How does an antibody loop grip a surface where oily side chains lie among charged ones? The target, an 8.6 kDa protein, offers helices bearing tryptophan, leucine, valine and phenylalanine next to glutamate and arginine, with β-strands alongside. A binder has to cover the nonpolar parts without stranding charges or hydrogen-bonding groups away from water. Nothing here has been measured: every structure and every outcome is a computed prediction.

The target sequence is: MTKYLVEICTFHGPTRQRRWHRVHQGGSRVECQRWVEELVAVFPTEEEARRSFGLTRERARQVYRIRGVRA

The starting binder, a 124-residue nanobody, is: QVQLVESGGGLVQAGGSLRLSCAASGRGFRFYDMGWFRQAPGKEREFVAAINHSGGTTYYADSVKGRFTISRDNAKNTVYLQMNSLKPEDTAVYYCAAKIVGPLTGDEEDYAYWGQGTQVTVSS

Co-folded model of the target and the binder:
């Protein structure tokens, strides 16, 4: 059975290398996509999105990825 | 925005217990990692404990490990700190704090929202 992970991108060191950190797990890609959309909707203003993600709301999805893994 | 209000502080004898509560209002509590910090007079604020958005992962400062337990109830929008085996050095103002879901850390600059604090005094 495949599980799906939602991961957040953080940036490390002076070169700002990407590292991915698991923040959610779901049973389907669609459920995980919905979870990300609900998260982004919690921050209805650009300022809240910038403070929390360092980005505009449109770009907030770019710091998350959904990855399938075998259970 | 989220607002945080701590309660449950007070005066307690060394060796005693207290349970702090942090009530959250506003949207999206289920998407916040939560932490407790404390500040004693004349000292810098220090990390105590953190819990991720789902409650599945916790993280504690070494000085409280084994004595304090952080928990959350997402249906009630509330975070708790159960403090057992209290010592005089635990005396401080305790702050509840929130950050958007991500890596769980004890770094206070990662926490965007803060409560007003509740005083805990442990007498010898």
């Amino acid at each position: 059975m495949t599980k799906y992970l939602v991961e957040i991108c953080t940036f490390h060191g002076p070169t700002r290398q990407r590292r991915w950190h698991r923040v959610h797990q779901g049973g389907s890609r669609v459920e995980c996509q919905r979870w990300v959309e609900e998260l982004v909707a919690v921050f209805p203003t650009e300022e809240e999105a910038r403070r929390s993600f360092g980005l505009t709301r449109e770009r907030a999805r770019q710091v998350y990825r959904i990855r399938g893994v075998r259970a | 925005q989220v607002q945080l209000v701590e309660s449950g502080g007070g005066l307690v004898q060394a060796g005693g217990s207290l349970r702090l509560s942090c009530a959250a209002s506003g949207r999206g509590f289920r998407f916040y990692d939560m932490g407790w910090f404390r500040q004693a007079p004349g000292k810098e604020r220090e990390f105590v404990a953190a819990i991720n958005h789902s409650g599945g992962t916790t993280y504690y400062a070494d000085s409280v490990k084994g004595r304090f337990t952080i928990s959350r109830d997402n249906a009630k929008n509330t975070v708790y700190l159960q403090m057992n085996s209290l010592k005089p050095e635990d005396t401080a103002v305790y702050y509840c704090a929130a950050k958007i879901v991500g890596p769980l850390t004890g770094d206070e600059e990662d926490y965007a929202y803060w409560g007003q604090g509740t005083q805990v005094t442990v007498s010898s």

Residues are numbered sequentially along each chain, not by an antibody scheme. Each round alters the best design so far, the incumbent, and is judged against it.

Does P103N, in the binder's CDR3 loop, improve predicted binding? No, it is roughly neutral, and the incumbent stays. Proline rests against the target's strand residues T10 and H21, while the more polar asparagine keeps only H21. The contact with T10 seems to be worth little.

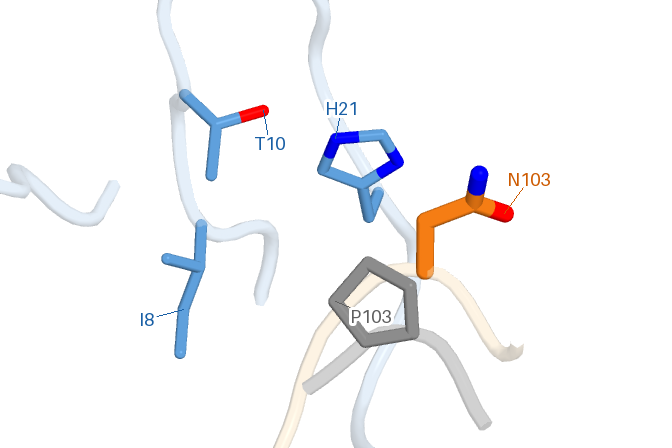
P103N beside target I8, T10 and H21, with the old side chain gray, the new one orange and target residues blue. Dashes in these pictures mark polar contacts in a single prediction; the discussion ignores those that don't recur across predictions.

Are F31D in CDR1 and V101M and P103Y in CDR3 together likely to hurt the interaction? Yes, predicted binding is far worse, and they are dropped. The binder's F31 normally lies against W35, E38, L39 and V42 of a target helix, and its V101 against V23 and L39. The variant cannot be placed reliably on the target. An aspartate facing a nonpolar patch and a glutamate is a plausible culprit, but this round cannot assign blame.

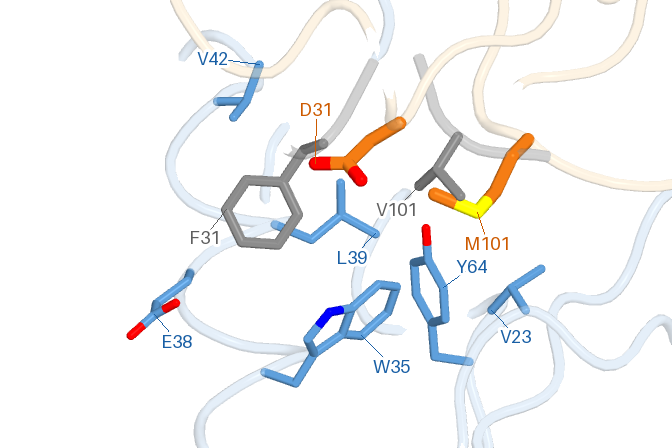
F31D and V101M with target V23, W35, E38, L39, V42 and Y64.

Does V101P leave the target bound more firmly than the incumbent does? Yes, more firmly in the prediction, and it is carried forward. Proline keeps valine's contacts with target V23 and L39, adds W35, and makes a backbone hydrogen bond to Y64. Its ring may hold CDR3 in a shape that suits this hydrophobic surface. Elsewhere, binder Q1, H53 and Y113 come to touch target E48, W35 and F43 respectively, while binder I100 leaves L39.

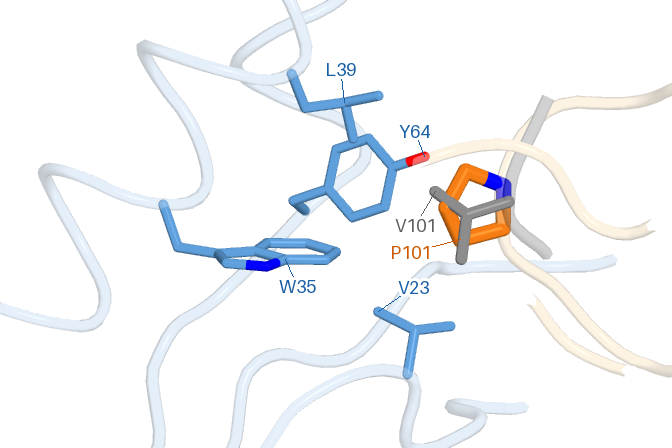
V101P with target V23, W35, L39 and Y64.

Do H53N and G56D in CDR2, with A112R in CDR3, improve predicted binding? Yes, and all three join the incumbent. N53 keeps histidine's hydrogen bond to the backbone of target V23 but gives up W35. D56 forms a salt bridge with target R22, where glycine had no lasting contact. Alanine 112 lay against target R51 and hydrogen-bonded through its own backbone, whereas arginine bonds to the backbone of R51. Binder Q1 also gains a hydrogen bond to E48, and Y113 leaves F43. The new polar pairings look useful, though the credit belongs to the group.

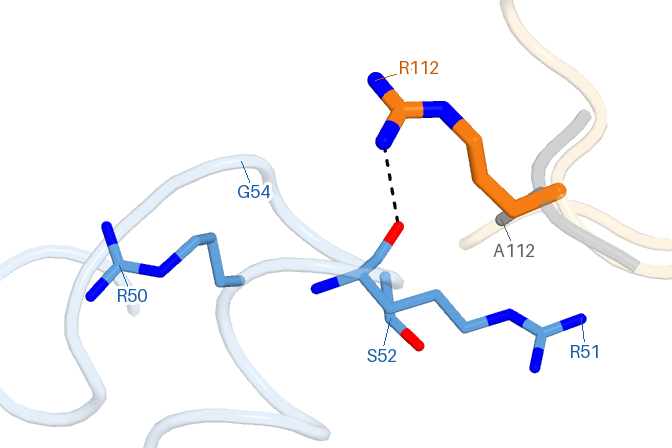
A112R with target R50, R51, S52 and G54.

Is the combination of N53H, P101V and R112A likely to hurt? Yes, the prediction is far worse, so the incumbent stands. H53 still bonds to the backbone of target V23, and V101 still touches V23 and L39. A112, however, only leans on R51, without arginine's hydrogen bond, and binder Y32 loses target F43. These reversions leave G56D as the sole difference from the start, so that substitution apparently cannot sustain the gains alone.

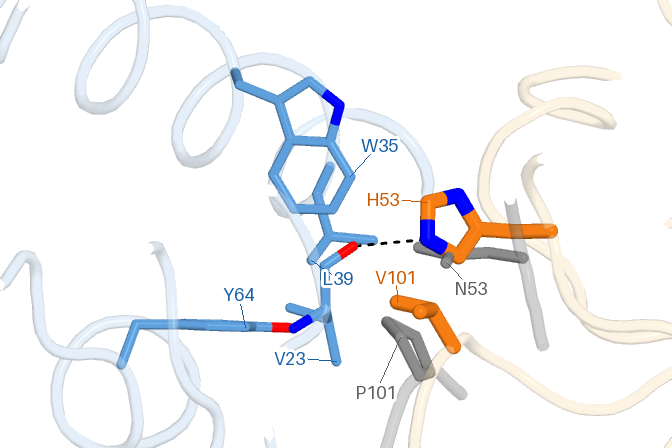
P101V and N53H with target V23, W35, L39 and Y64.

With R112A alone, is the target held more firmly? No, less firmly in the model, and arginine stays. Alanine bonds to target R51 through its own backbone, replacing arginine's bond to the R51 backbone, and binder Q1 loses its hydrogen bond to E48. This isolates a contribution from R112, perhaps because a long polar side chain can reach the target's main chain.

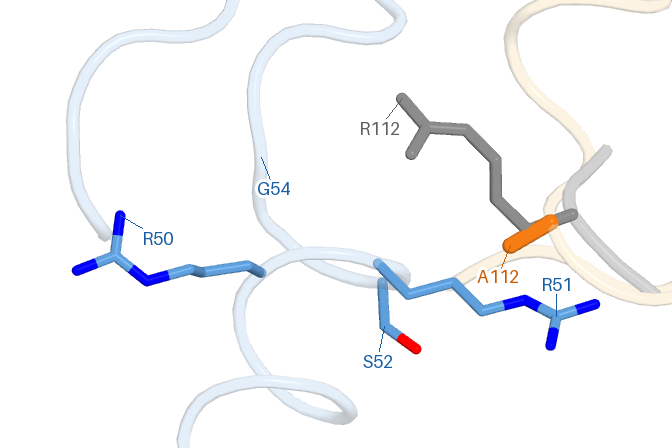
R112A with target R50, R51, S52 and G54.

Does R112W improve predicted binding? No, it makes it far worse and is set aside. Tryptophan loses the bond to target R51 and finds no stable partner. Binder Q1, Y32 and I100 also lose their packing against E48, F43 and F53 respectively. Size alone is evidently no replacement for arginine, and the rigid ring may unsettle the neighbouring interface.

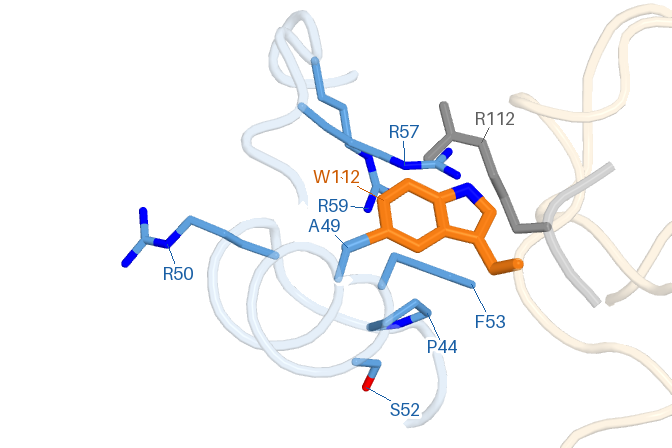
R112W with target P44, A49, R50, S52, F53, R57 and R59.

Is R27T, in CDR1, likely to weaken the interaction? Yes, it is predicted to, and it is not kept. Arginine and threonine each only graze target V42, so the contacts do not explain the loss.

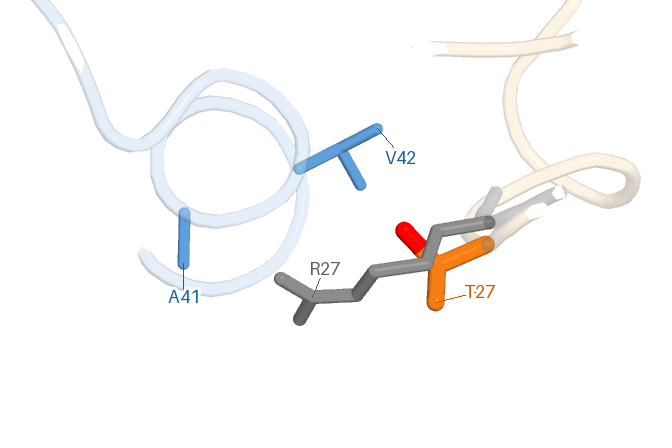
R27T with target A41 and V42.

Would R27I give a firmer hold than the incumbent has? No, a looser one is expected, and R27 remains. Isoleucine, though nonpolar, also just brushes target V42. Both replacements are shorter, β-branched and uncharged, so arginine's reach, its charge or its effect on loop shape could be what matters.

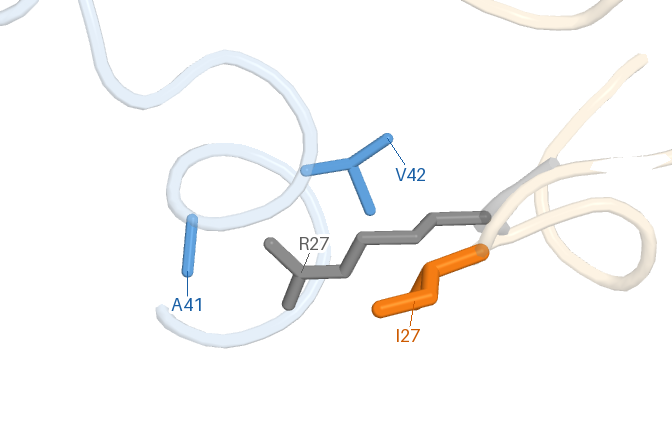
R27I with target A41 and V42.

Do F31K, Y32F and R112Y together improve predicted binding? No, they make it worse and are discarded. K31 keeps target W35, E38 and L39, loses V42, and forms a salt bridge with E38, while binder R30 loses its own bridge to that residue. F32 extends tyrosine's contact with F43 to L39 and V42. Y112 lies against R51 without arginine's hydrogen bond, and binder Q1 leaves E48. The added packing does not appear to repay these losses, although the individual effects cannot be separated.

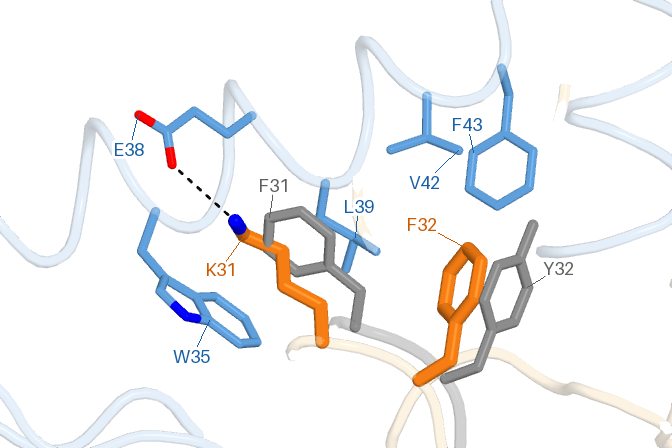
F31K and Y32F with target W35, E38, L39, V42 and F43.

Is N53L likely to hurt the interaction? Yes, predicted binding is far worse, and asparagine is retained. Leucine touches target W35 but has no polar side-chain group to bond with the backbone of V23, as asparagine and histidine both do. Binder Q1 also loses E48. Satisfying that strand's backbone seems more valuable than adding hydrophobic contact.

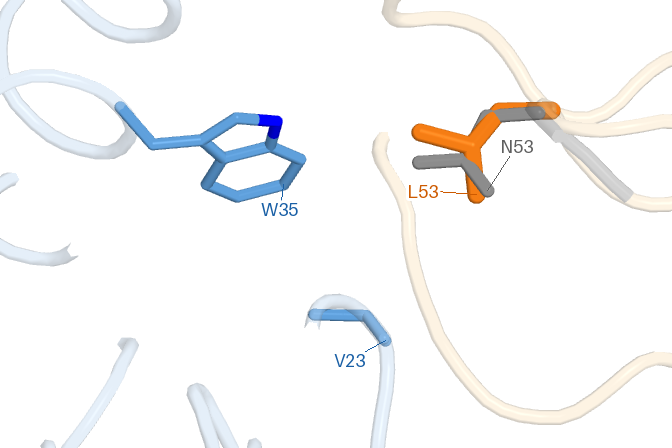
N53L with target V23 and W35.

Does F31K by itself leave the target more firmly bound? No, less firmly by prediction, so the incumbent is unchanged. Lysine runs along the same target residues as phenylalanine, W35, E38, L39 and V42, and pairs with E38. Again binder R30 loses its bridge to E38. One salt bridge is merely exchanged for another, and a flexible chain probably covers this patch less well than an aromatic ring.

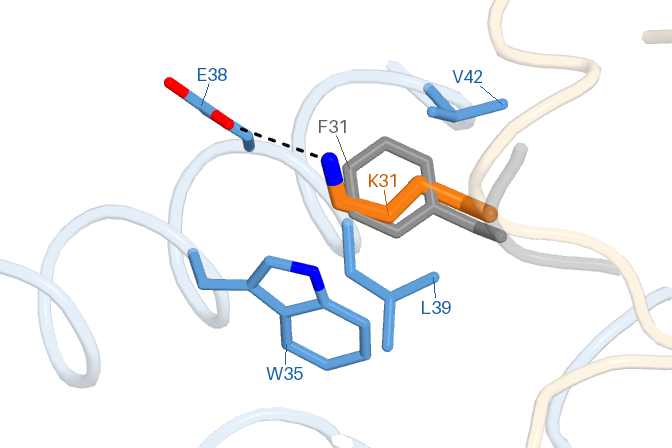
F31K with target W35, E38, L39 and V42.

Does R30Y, in CDR1, improve predicted binding? No, it makes it worse and is left behind. Arginine's salt bridge with target E38 gives way to a glancing touch from tyrosine, which suggests that this glutamate is best met with a positive charge.

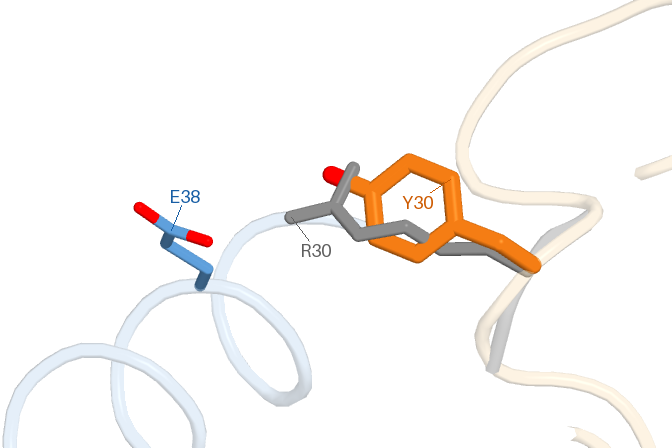
R30Y with target E38.

Is G102A, in CDR3, likely to hurt? No, the interaction probably stays the same, and the incumbent keeps glycine. Glycine skims target I8 and V23, while alanine settles against I8. There seems to be room for a methyl group, but little reward for it.

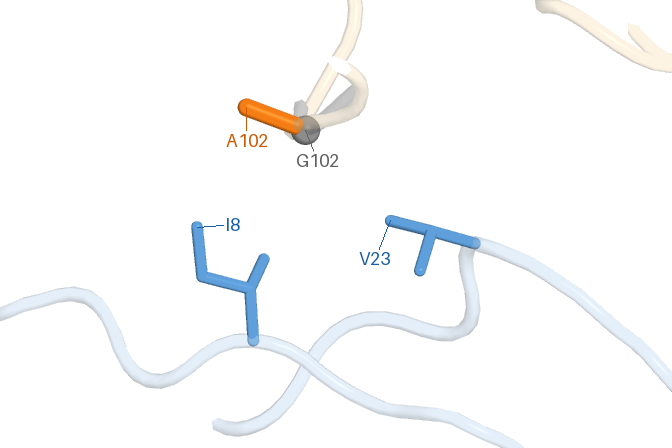
G102A with target I8 and V23.

Does I100V, also in CDR3, leave the target more firmly bound? Yes, far more firmly in the prediction, and this design becomes the incumbent. Isoleucine touches target S52 and F53; valine, one carbon smaller, keeps both and adds F43. The shorter side chain may let the loop seat more snugly against the two phenylalanines. Binder Q1 loses its contacts with E48 here too, so those appear dispensable.

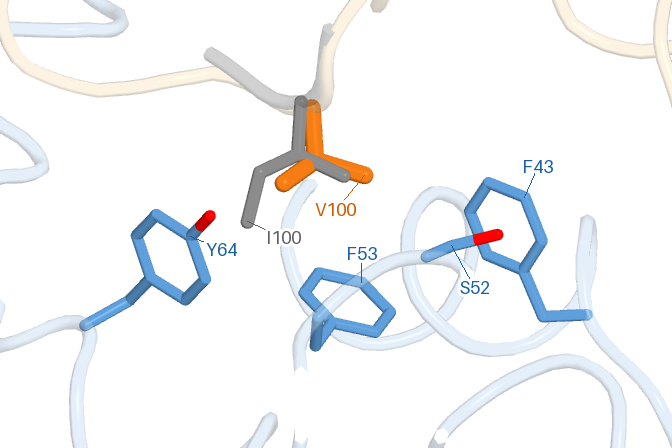
I100V with target F43, S52, F53 and Y64.

Does F31A improve predicted binding? No, it makes it far worse, and phenylalanine stays. Without the ring that covers target W35, E38, L39 and V42, no trustworthy arrangement of the complex emerges. Because this is a lone substitution, it points directly to F31 as an anchor.

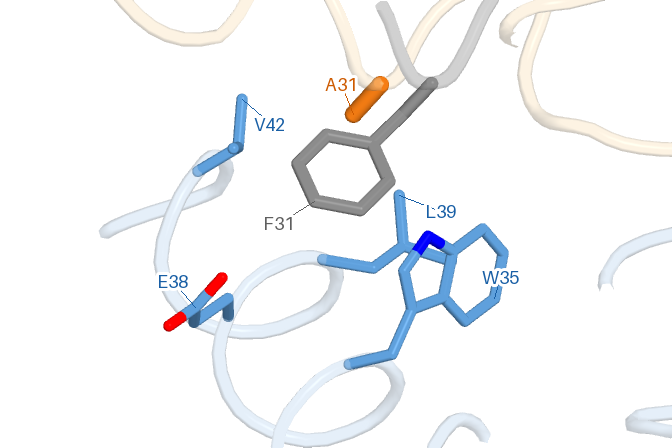
F31A with target W35, E38, L39 and V42.

Are R30Y, F31M and V100D together likely to hurt? Yes, the computed result is far worse, and none is kept. The binder again has no dependable position on the target. These changes remove the charge that pairs with target E38, take the ring off the helix, and put a carboxylate where valine meets F43, S52 and F53. Any of them could contribute.

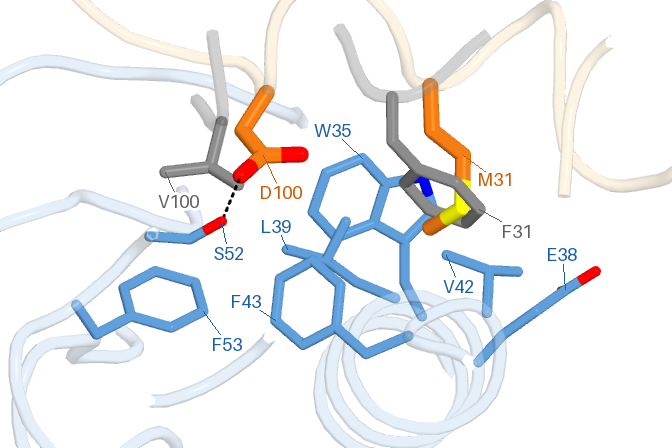
F31M and V100D with target W35, E38, L39, V42, F43, S52 and F53.

Does P103L hold the target more firmly than the incumbent does? No, about as firmly in the model, so proline stays. Leucine touches target T10 and H21 just as proline does. Binder Q1 regains its hydrogen bond to E48 and P101 lies against Y64, with no clear benefit. Since asparagine is also neutral here, this position looks tolerant.

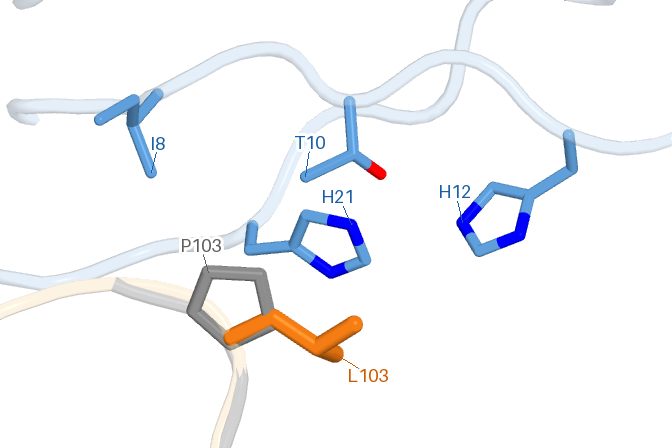
P103L with target I8, T10, H12 and H21.

Which design is best overall? It is the one carrying H53N, G56D, I100V, V101P and A112R, which is predicted to bind far better than the start, with a confidently modelled interface. In its final model, binder R27 also hydrogen-bonds to the backbone of target A41, a possible reason for the preference for arginine there, and binder Y113 bonds to S52.

Its sequence is: QVQLVESGGGLVQAGGSLRLSCAASGRGFRFYDMGWFRQAPGKEREFVAAINNSGDTTYYADSVKGRFTISRDNAKNTVYLQMNSLKPEDTAVYYCAAKVPGPLTGDEEDYRYWGQGTQVTVSS

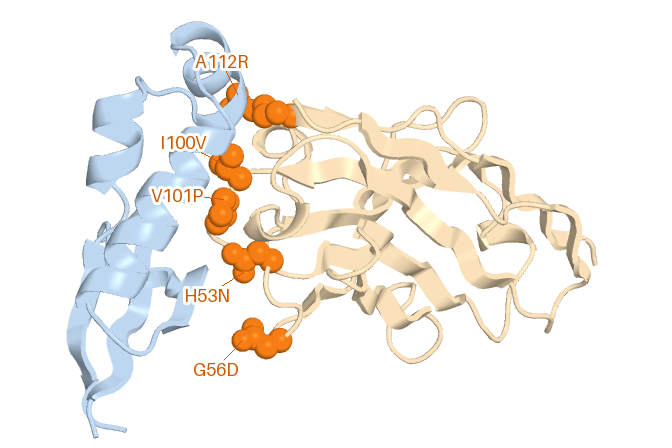
The whole final complex, with the target pale blue, the binder pale orange and side chains that differ from the start as orange spheres.

What, then, does this target want from a binder? The predictions favor a closely fitted hydrophobic centre: phenylalanine at binder position 31 over target W35, L39 and V42, a compact valine at 100 against F43 and F53, and proline at 101 against V23, W35 and L39. Around it they favor specific polar partners: arginine at 30 for target E38, a hydrogen-bonding side chain such as asparagine at 53 for the V23 backbone, and arginine at 112 for the R51 backbone. Arginine is also preferred at 27. Aspartate at 56 pairs with target R22, though its benefit is never isolated, and positions 102 and 103 allow some variation without gain.

The predictions argue against shrinking or charging position 31, putting a nonpolar side chain at 53, and replacing the arginines at 30 or 112 with aromatic rings. An added contact is no sure improvement, especially when it displaces an existing salt bridge or hydrogen bond.